Designing a minibinder against an N-acetyltransferase domain-containing protein

An aspartate on a surface loop marks the centre of our site, offering a partner both a negative charge and an exposed backbone. It follows two other acidic residues and precedes a tryptophan and a proline. The loop belongs to our target, an N-acetyltransferase domain-containing protein, and facing it is a helical minibinder of 71 residues. All the structures and binding effects here come from computation, not experiment.

Here is the target: MTLEWRPMRPDDIEAVTAVARLSFPNHFEDRACFENRLALYPRGCFVLADGDGSARGYLIAYPWKTDSAPPLNTVVEGLPAEATLIYLHDLALHPEARGGGVTGAIVERLAAQAVEDDWPAIALVAVNDAVGFWSRHGFVEQPAEAMAAKLASYGPDARYMLRAL

And here is the starting binder: MSDRERRRERNERALDELIRALERAQAAGGDVEDIAAILRRNAVQVGVLLRSPERISPELRELVRRGLESQ

Computed backbone of the complex, before any changes:
């Protein structure tokens, strides 16, 4: 059995939501949110799977504005017309699929794709103990006064981070 | 014009603005902290600047390097 990253498909959504519930029990998002992002920007949506098997991990990213993130559990009507960067919304693995550098691999794949598409940066909100991991992948914490309320909704340790490409 | 081409043009304008801000700070005698503040305000374009180092003087490149290290 070999887990590899592949583009997300609509029939992956059930497994994606199951992984999300395990990984983010305090930040619930409805199935509709995952369907919405896949429909809007399939190019930024990936799953970790053994071929056509059930997703054991996922990544969702899409064009967005600097110093901004959509609210959790929100269907967005469209991507911003003046998007400035790629926002990495979610990256999560089933606990049994962790290891082997798979998380780092998809981050670098996303970065390479973003460069190919002429995006100058990737941004994300890092929660809990993830700041160290994202720092090792070239993300740097940003001052985010405009996002203070949004960061608080993720918890006291949430940080807005950016990787310049 | 494609979305990609529009993105390239916006990136180039933003890069030019970053370079001008850095050059003004240098000309005014700005120190490493002044440069670091400009880089933080323009973080989206820093990677593009670093891939185009010939666009700024060697002295400014060194100041930028030090500003990035101070973050």

From the binder's first helix, Arg4 and Arg8 form salt bridges with that aspartate, Asp118. Binder Arg4, Arg7 and Asn11 hydrogen-bond to the target backbone at Glu116, Asp117 and Asp118, respectively. From the second helix, Val44 and Val48 rest against target Pro120, while Arg51 reaches target Leu165. Each trial modifies the best design so far, which we call the baseline, and is compared with it.

1. R7S, in the first helix, is predicted to diminish binding sharply. The arginine bonds to the backbone of target Asp117 and lies against Trp119, whereas the serine variant has no reliable placement on the target. Serine is probably too short for either job, and we keep the starting design.

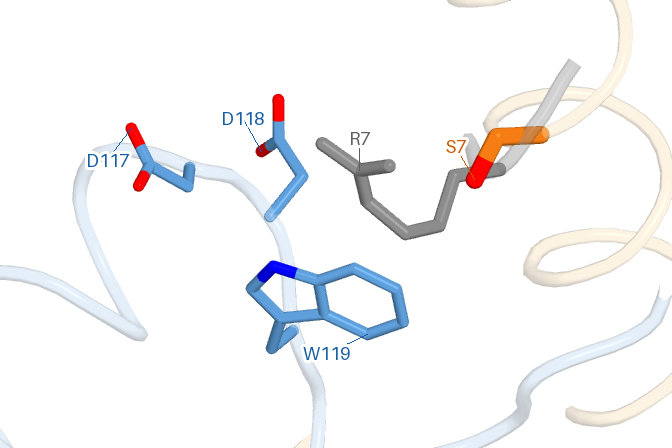
R7S overlaid on the baseline pose near target Asp117, Asp118 and Trp119, with the old side chain gray, the new one orange and target residues blue. Throughout, dashed lines are the polar contacts of just the one model drawn; the text counts only contacts that most of the models share.

2. R4Y, a turn earlier, gives a far poorer predicted binder. Arg4 links the backbone of target Glu116 with the charge of Asp118. Tyrosine cannot form that salt bridge, which may be why no convincing complex emerges. The arginine stays.

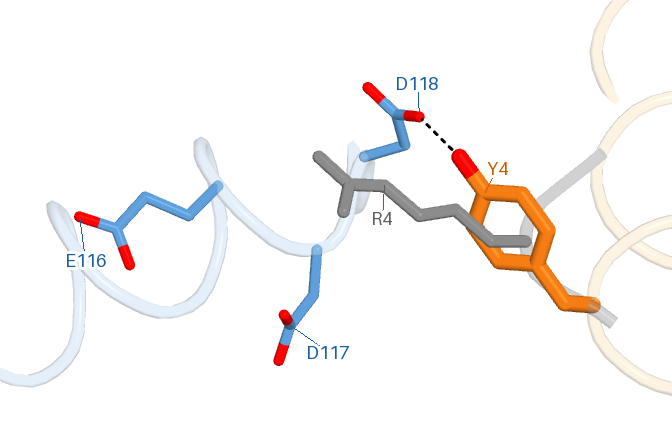
R4Y beside target Glu116, Asp117 and Asp118.

3. With R51P, in the second helix, predicted affinity is much lower. Proline cannot donate the hydrogen bond that arginine gives to the backbone of target Leu165, and it also tends to disrupt helices. Either could matter, but the variant's position is too uncertain to tell. We set it aside.

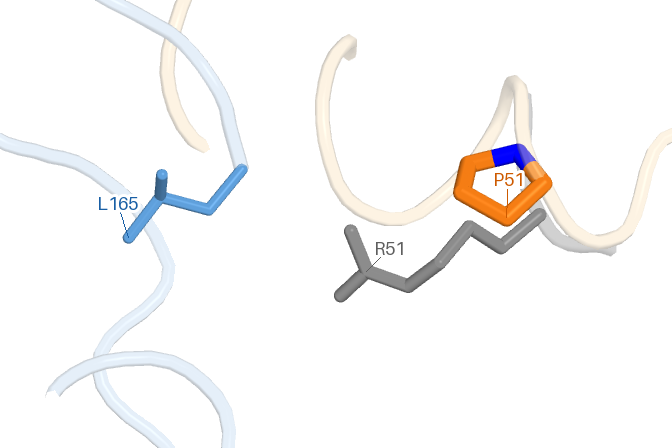
R51P overlaid on the baseline pose, with target Leu165.

4. P53A, late in the second helix, is predicted to boost binding. Neither residue keeps a steady contact with the target, so contacts do not explain the gain. Alanine may simply suit the helix better than proline. This substitution enters the baseline.

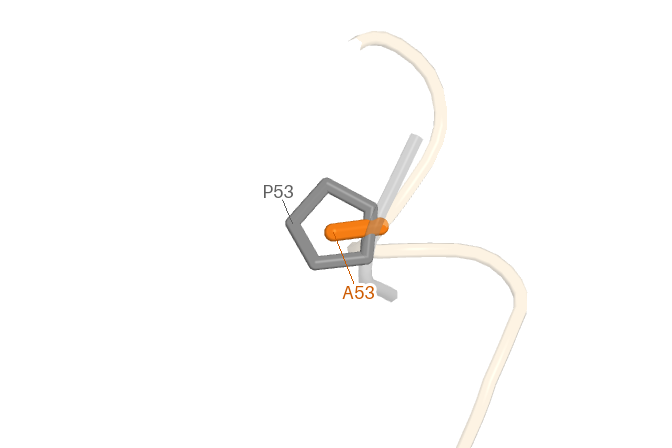
P53A, with no target residue near enough to draw.

5. G47F, also in the second helix, is predicted to be severely damaging. The glycine just grazes target Ala164 and Leu165, and with phenylalanine there is no dependable bound arrangement. A plausible reading is that the helix passes too close to the target to admit a ring. Glycine remains.

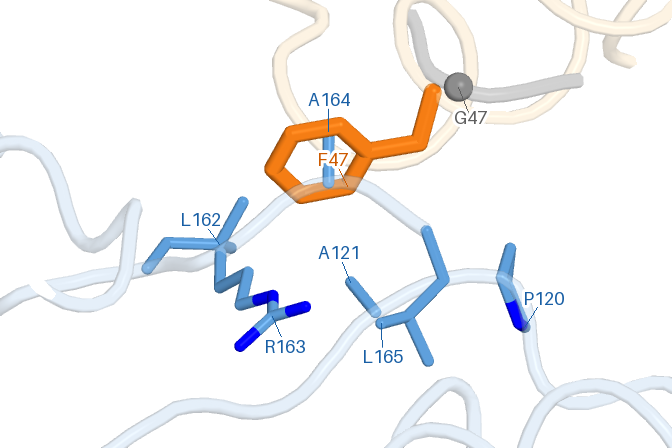
G47F on the baseline pose, amid target Pro120, Ala121 and Leu162 through Leu165.

6. G67A, in the third helix, is predicted to be tolerated, with binding about the same. Neither residue engages the target consistently, and alanine's greater liking for helices brings no evident benefit here. We do not carry it forward.

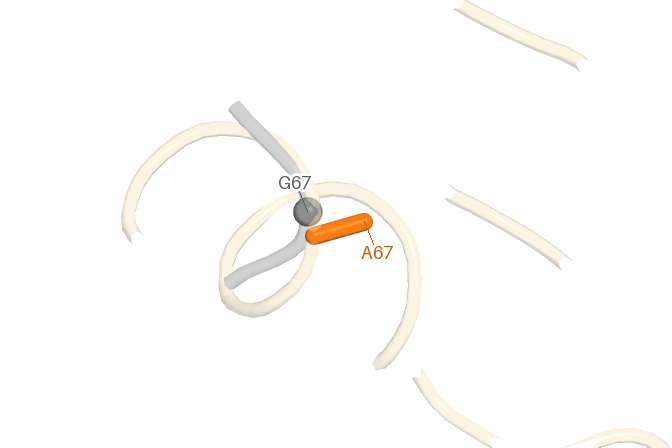
G67A, with no target residue in drawing range.

7. R4Y, G47Q and Q71L together make a much poorer predicted binder, and the baseline stands. The variant cannot be placed with confidence. It gives up the arginine that holds target Glu116 and Asp118, adds bulk beside Ala164 and Leu165, and alters the binder's last residue, which has no regular partner. R4Y is damaging alone and could suffice, so we learn little about its companions.

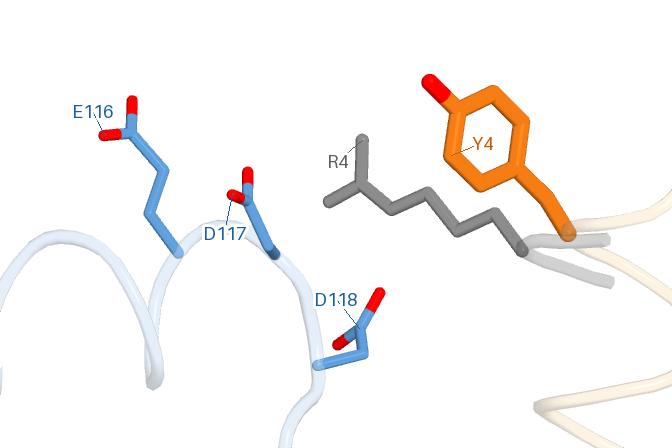
R4Y on the baseline pose, facing target Glu116, Asp117 and Asp118.

8. With R7V, predicted affinity is far lower, and we again retain arginine. The binding geometry is unresolved, but valine has no side-chain donor for the backbone of target Asp117 and may fall short of Trp119. Its branching close to the backbone also suits a helix poorly.

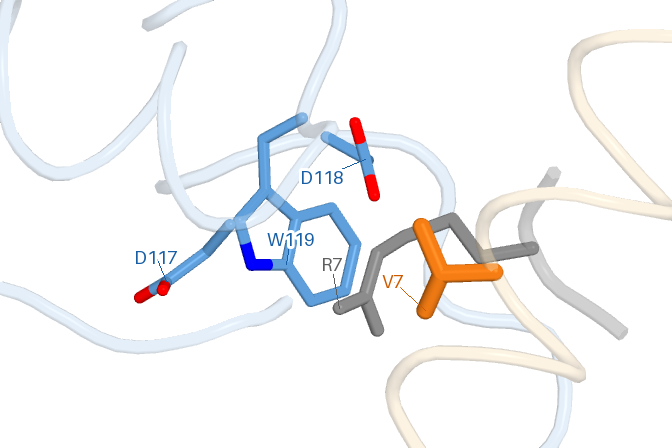
R7V next to target Asp117, Asp118 and Trp119.

9. V48L, in the second helix, yields a better predicted binder. Leucine sits against target Pro120 just as valine does, while binder Asn11 loses its packing on that proline. No new partner accounts for the gain, though leucine may fit the ring better or steady the helix. Leu48 joins Ala53 in the baseline.

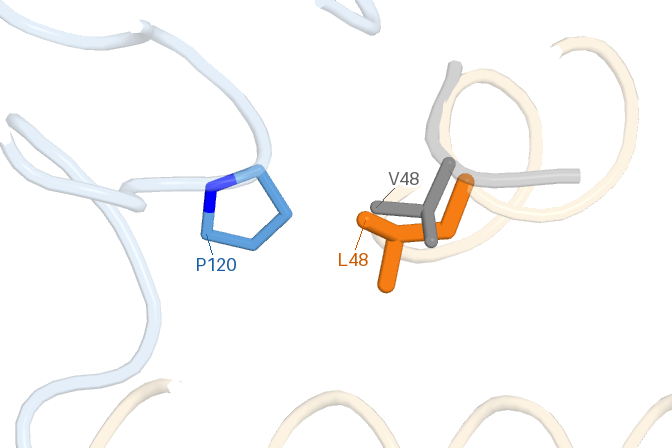
V48L alongside target Pro120.

10. R7L, N42H and Q45M are together predicted to be advantageous. Leu7 gives up the hydrogen bond to target Asp117 but still lies against Asp118 and Trp119, suggesting a nonpolar reach that serine and valine lack. In the second helix, Met45 meets target Pro120, where glutamine has no lasting contact, and His42 is as unengaged as the asparagine it replaces. Elsewhere, binder Arg10 settles against target Glu82, and binder Asn11 regains its packing on target Pro120 as Leu48 loses its own. We cannot credit any one substitution, and all three pass into the baseline.

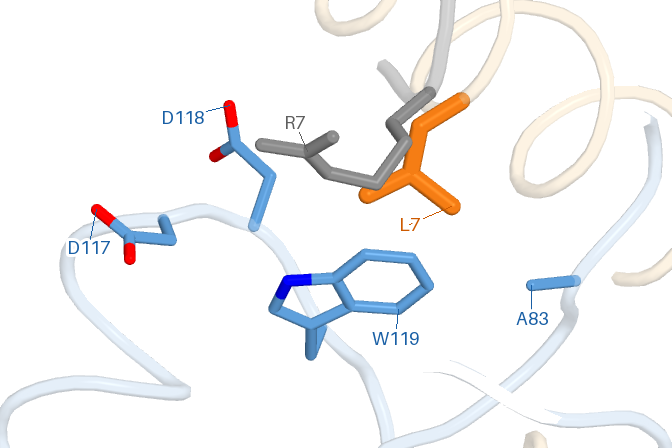
R7L among target Ala83, Asp117, Asp118 and Trp119.

11. R4V, L7F and R51E are predicted to diminish binding greatly, and none is kept. They remove the arginines that hold target Glu116, Asp118 and Leu165, and put a larger side chain where leucine meets target Trp119. No trustworthy complex results. Shedding positive charge against an acidic site is a likely cause, though the three effects cannot be separated.

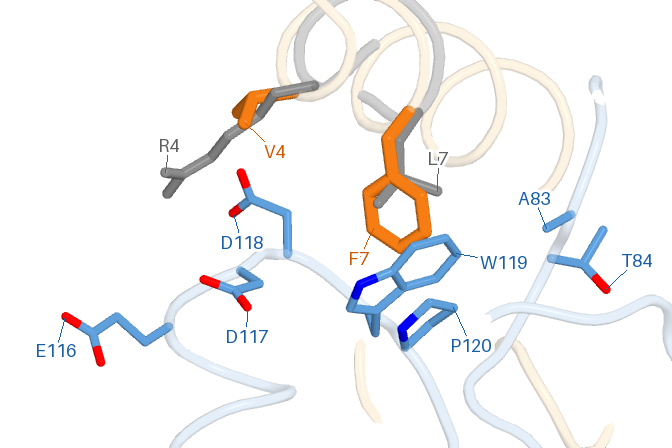
L7F and R4V on the baseline pose, with target Ala83, Thr84 and Glu116 through Pro120.

12. N11R, in the first helix, leaves predicted affinity much lower. Like asparagine, arginine bonds to the backbone of target Asp118. It adds packing and a salt bridge there, and binder Arg10 gains a salt bridge to target Glu82, but position 11 no longer rests on target Pro120. The contacts alone hardly explain so large a drop. Perhaps a compact residue fits better beside an aspartate already served by binder Arg4 and Arg8. We keep Asn11.

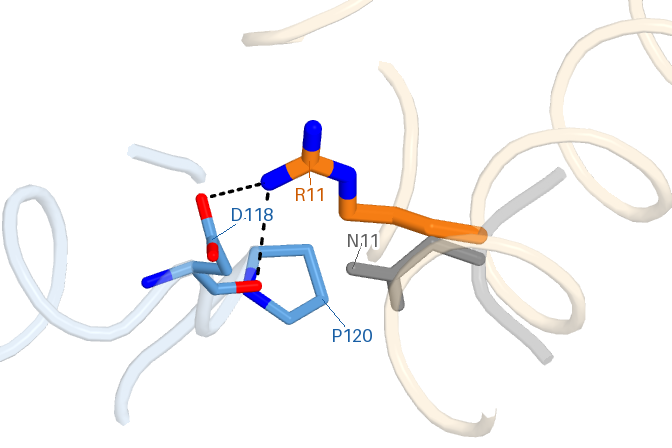
N11R with target Asp118 and Pro120.

13. Combining R10K, N11I and A43H gives a far poorer predicted binder, which we discard. Its placement is unclear, so we reason from the baseline. Lysine may not reproduce Arg10's packing on target Glu82 and bond to the Ala83 backbone. Isoleucine cannot make Asn11's side-chain bond to target Asp118. Histidine may crowd target Gln142, Leu162 and Ala164, which Ala43 only brushes from the second helix. Any of these could be responsible.

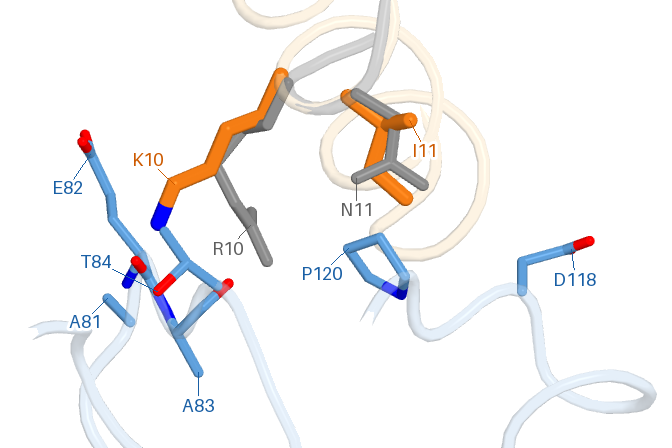
N11I and R10K on the baseline pose, near target Ala81 through Thr84, Asp118 and Pro120.

14. L7R, A43P and R51N are predicted to be highly damaging as a set, so the baseline holds. No well-defined complex appears. Arginine at position 7 lies against target Trp119 in earlier baselines, so suspicion falls on the others: proline may distort the second helix, and asparagine may be too short to reach target Leu165.

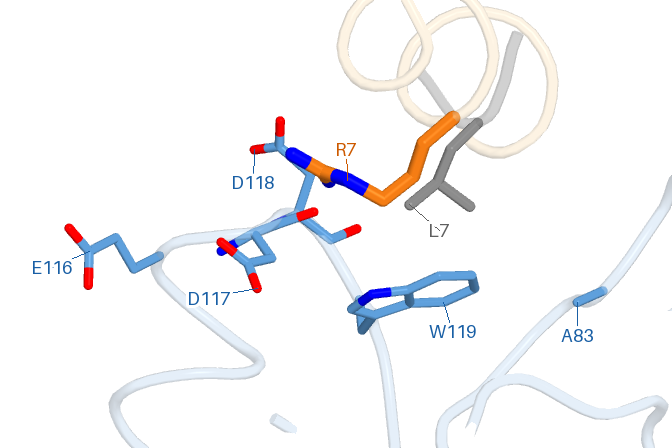
L7R on the baseline pose, beside target Ala83 and Glu116 through Trp119.

15. With R4Y, R40T and R51I, predicted affinity is drastically lower, and we adopt none of them. Binder Arg40, in the second helix, only skims target Gln142, but Arg4 and Arg51 bond to the target backbone at Glu116 and Leu165. The variant has no credible bound position, and R4Y alone might account for that.

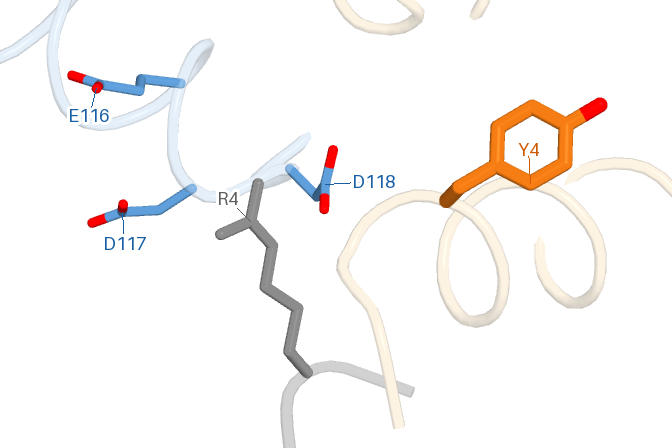
R4Y overlaid on the baseline pose, with target Glu116, Asp117 and Asp118.

16. E69R, in the third helix, leaves predicted affinity essentially unchanged. Neither side chain has a persistent target partner, which suggests that extra positive charge does little away from the interface. The baseline keeps its glutamate.

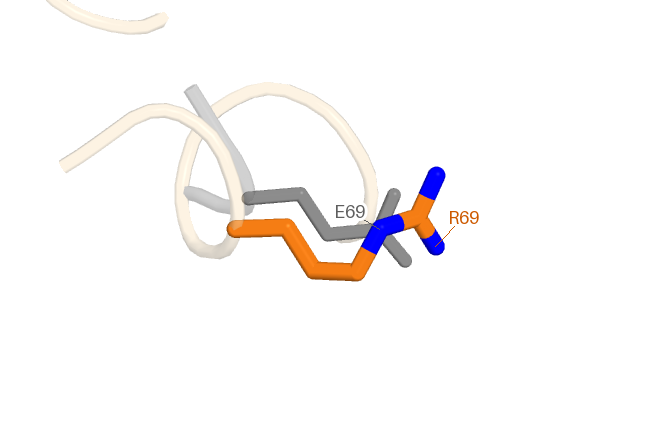
E69R, with no target residue close enough to show.

The best design is therefore the one from trial 10, carrying R7L, N42H, Q45M, V48L and P53A. It is a far better predicted binder than the starting design, and its interface is modelled with confidence.

Here is its sequence: MSDRERLRERNERALDELIRALERAQAAGGDVEDIAAILRRHAVMVGLLLRSAERISPELRELVRRGLESQ

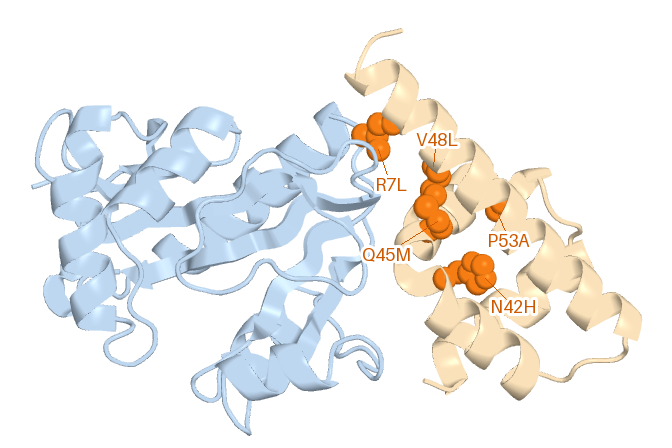
The whole final complex, with the target pale blue, the binder pale orange and side chains that differ from the start as orange spheres.

So what does this target want? On the binder's first helix, the predictions favor arginines at positions 4 and 8 to pair with target Asp118, with Arg4 also bonding to the Glu116 backbone. Position 11 suits a compact asparagine that meets both the Asp118 backbone and Pro120. Position 7 appears to need enough length to lie against target Trp119, as leucine and arginine do, and binder Arg10 extends the interface to target Glu82 and Ala83.

On the second helix, the predictions favor nonpolar side chains around target Pro120, supplied by Val44 and Met45, with Arg51 reaching the backbone of target Leu165. Leucine at 48 and alanine at 53 each improve predicted binding, although neither holds a steady contact in the final complex. The case for binder Arg8 and Val44 rests on contacts alone, since neither is varied.

The predictions argue against replacing binder Arg4 or Arg51, and against short side chains at 7, arginine at 11, bulk at 47 and proline in the second helix. Even on this acidic site, they favor positive charge only where the side chain carrying it also fits.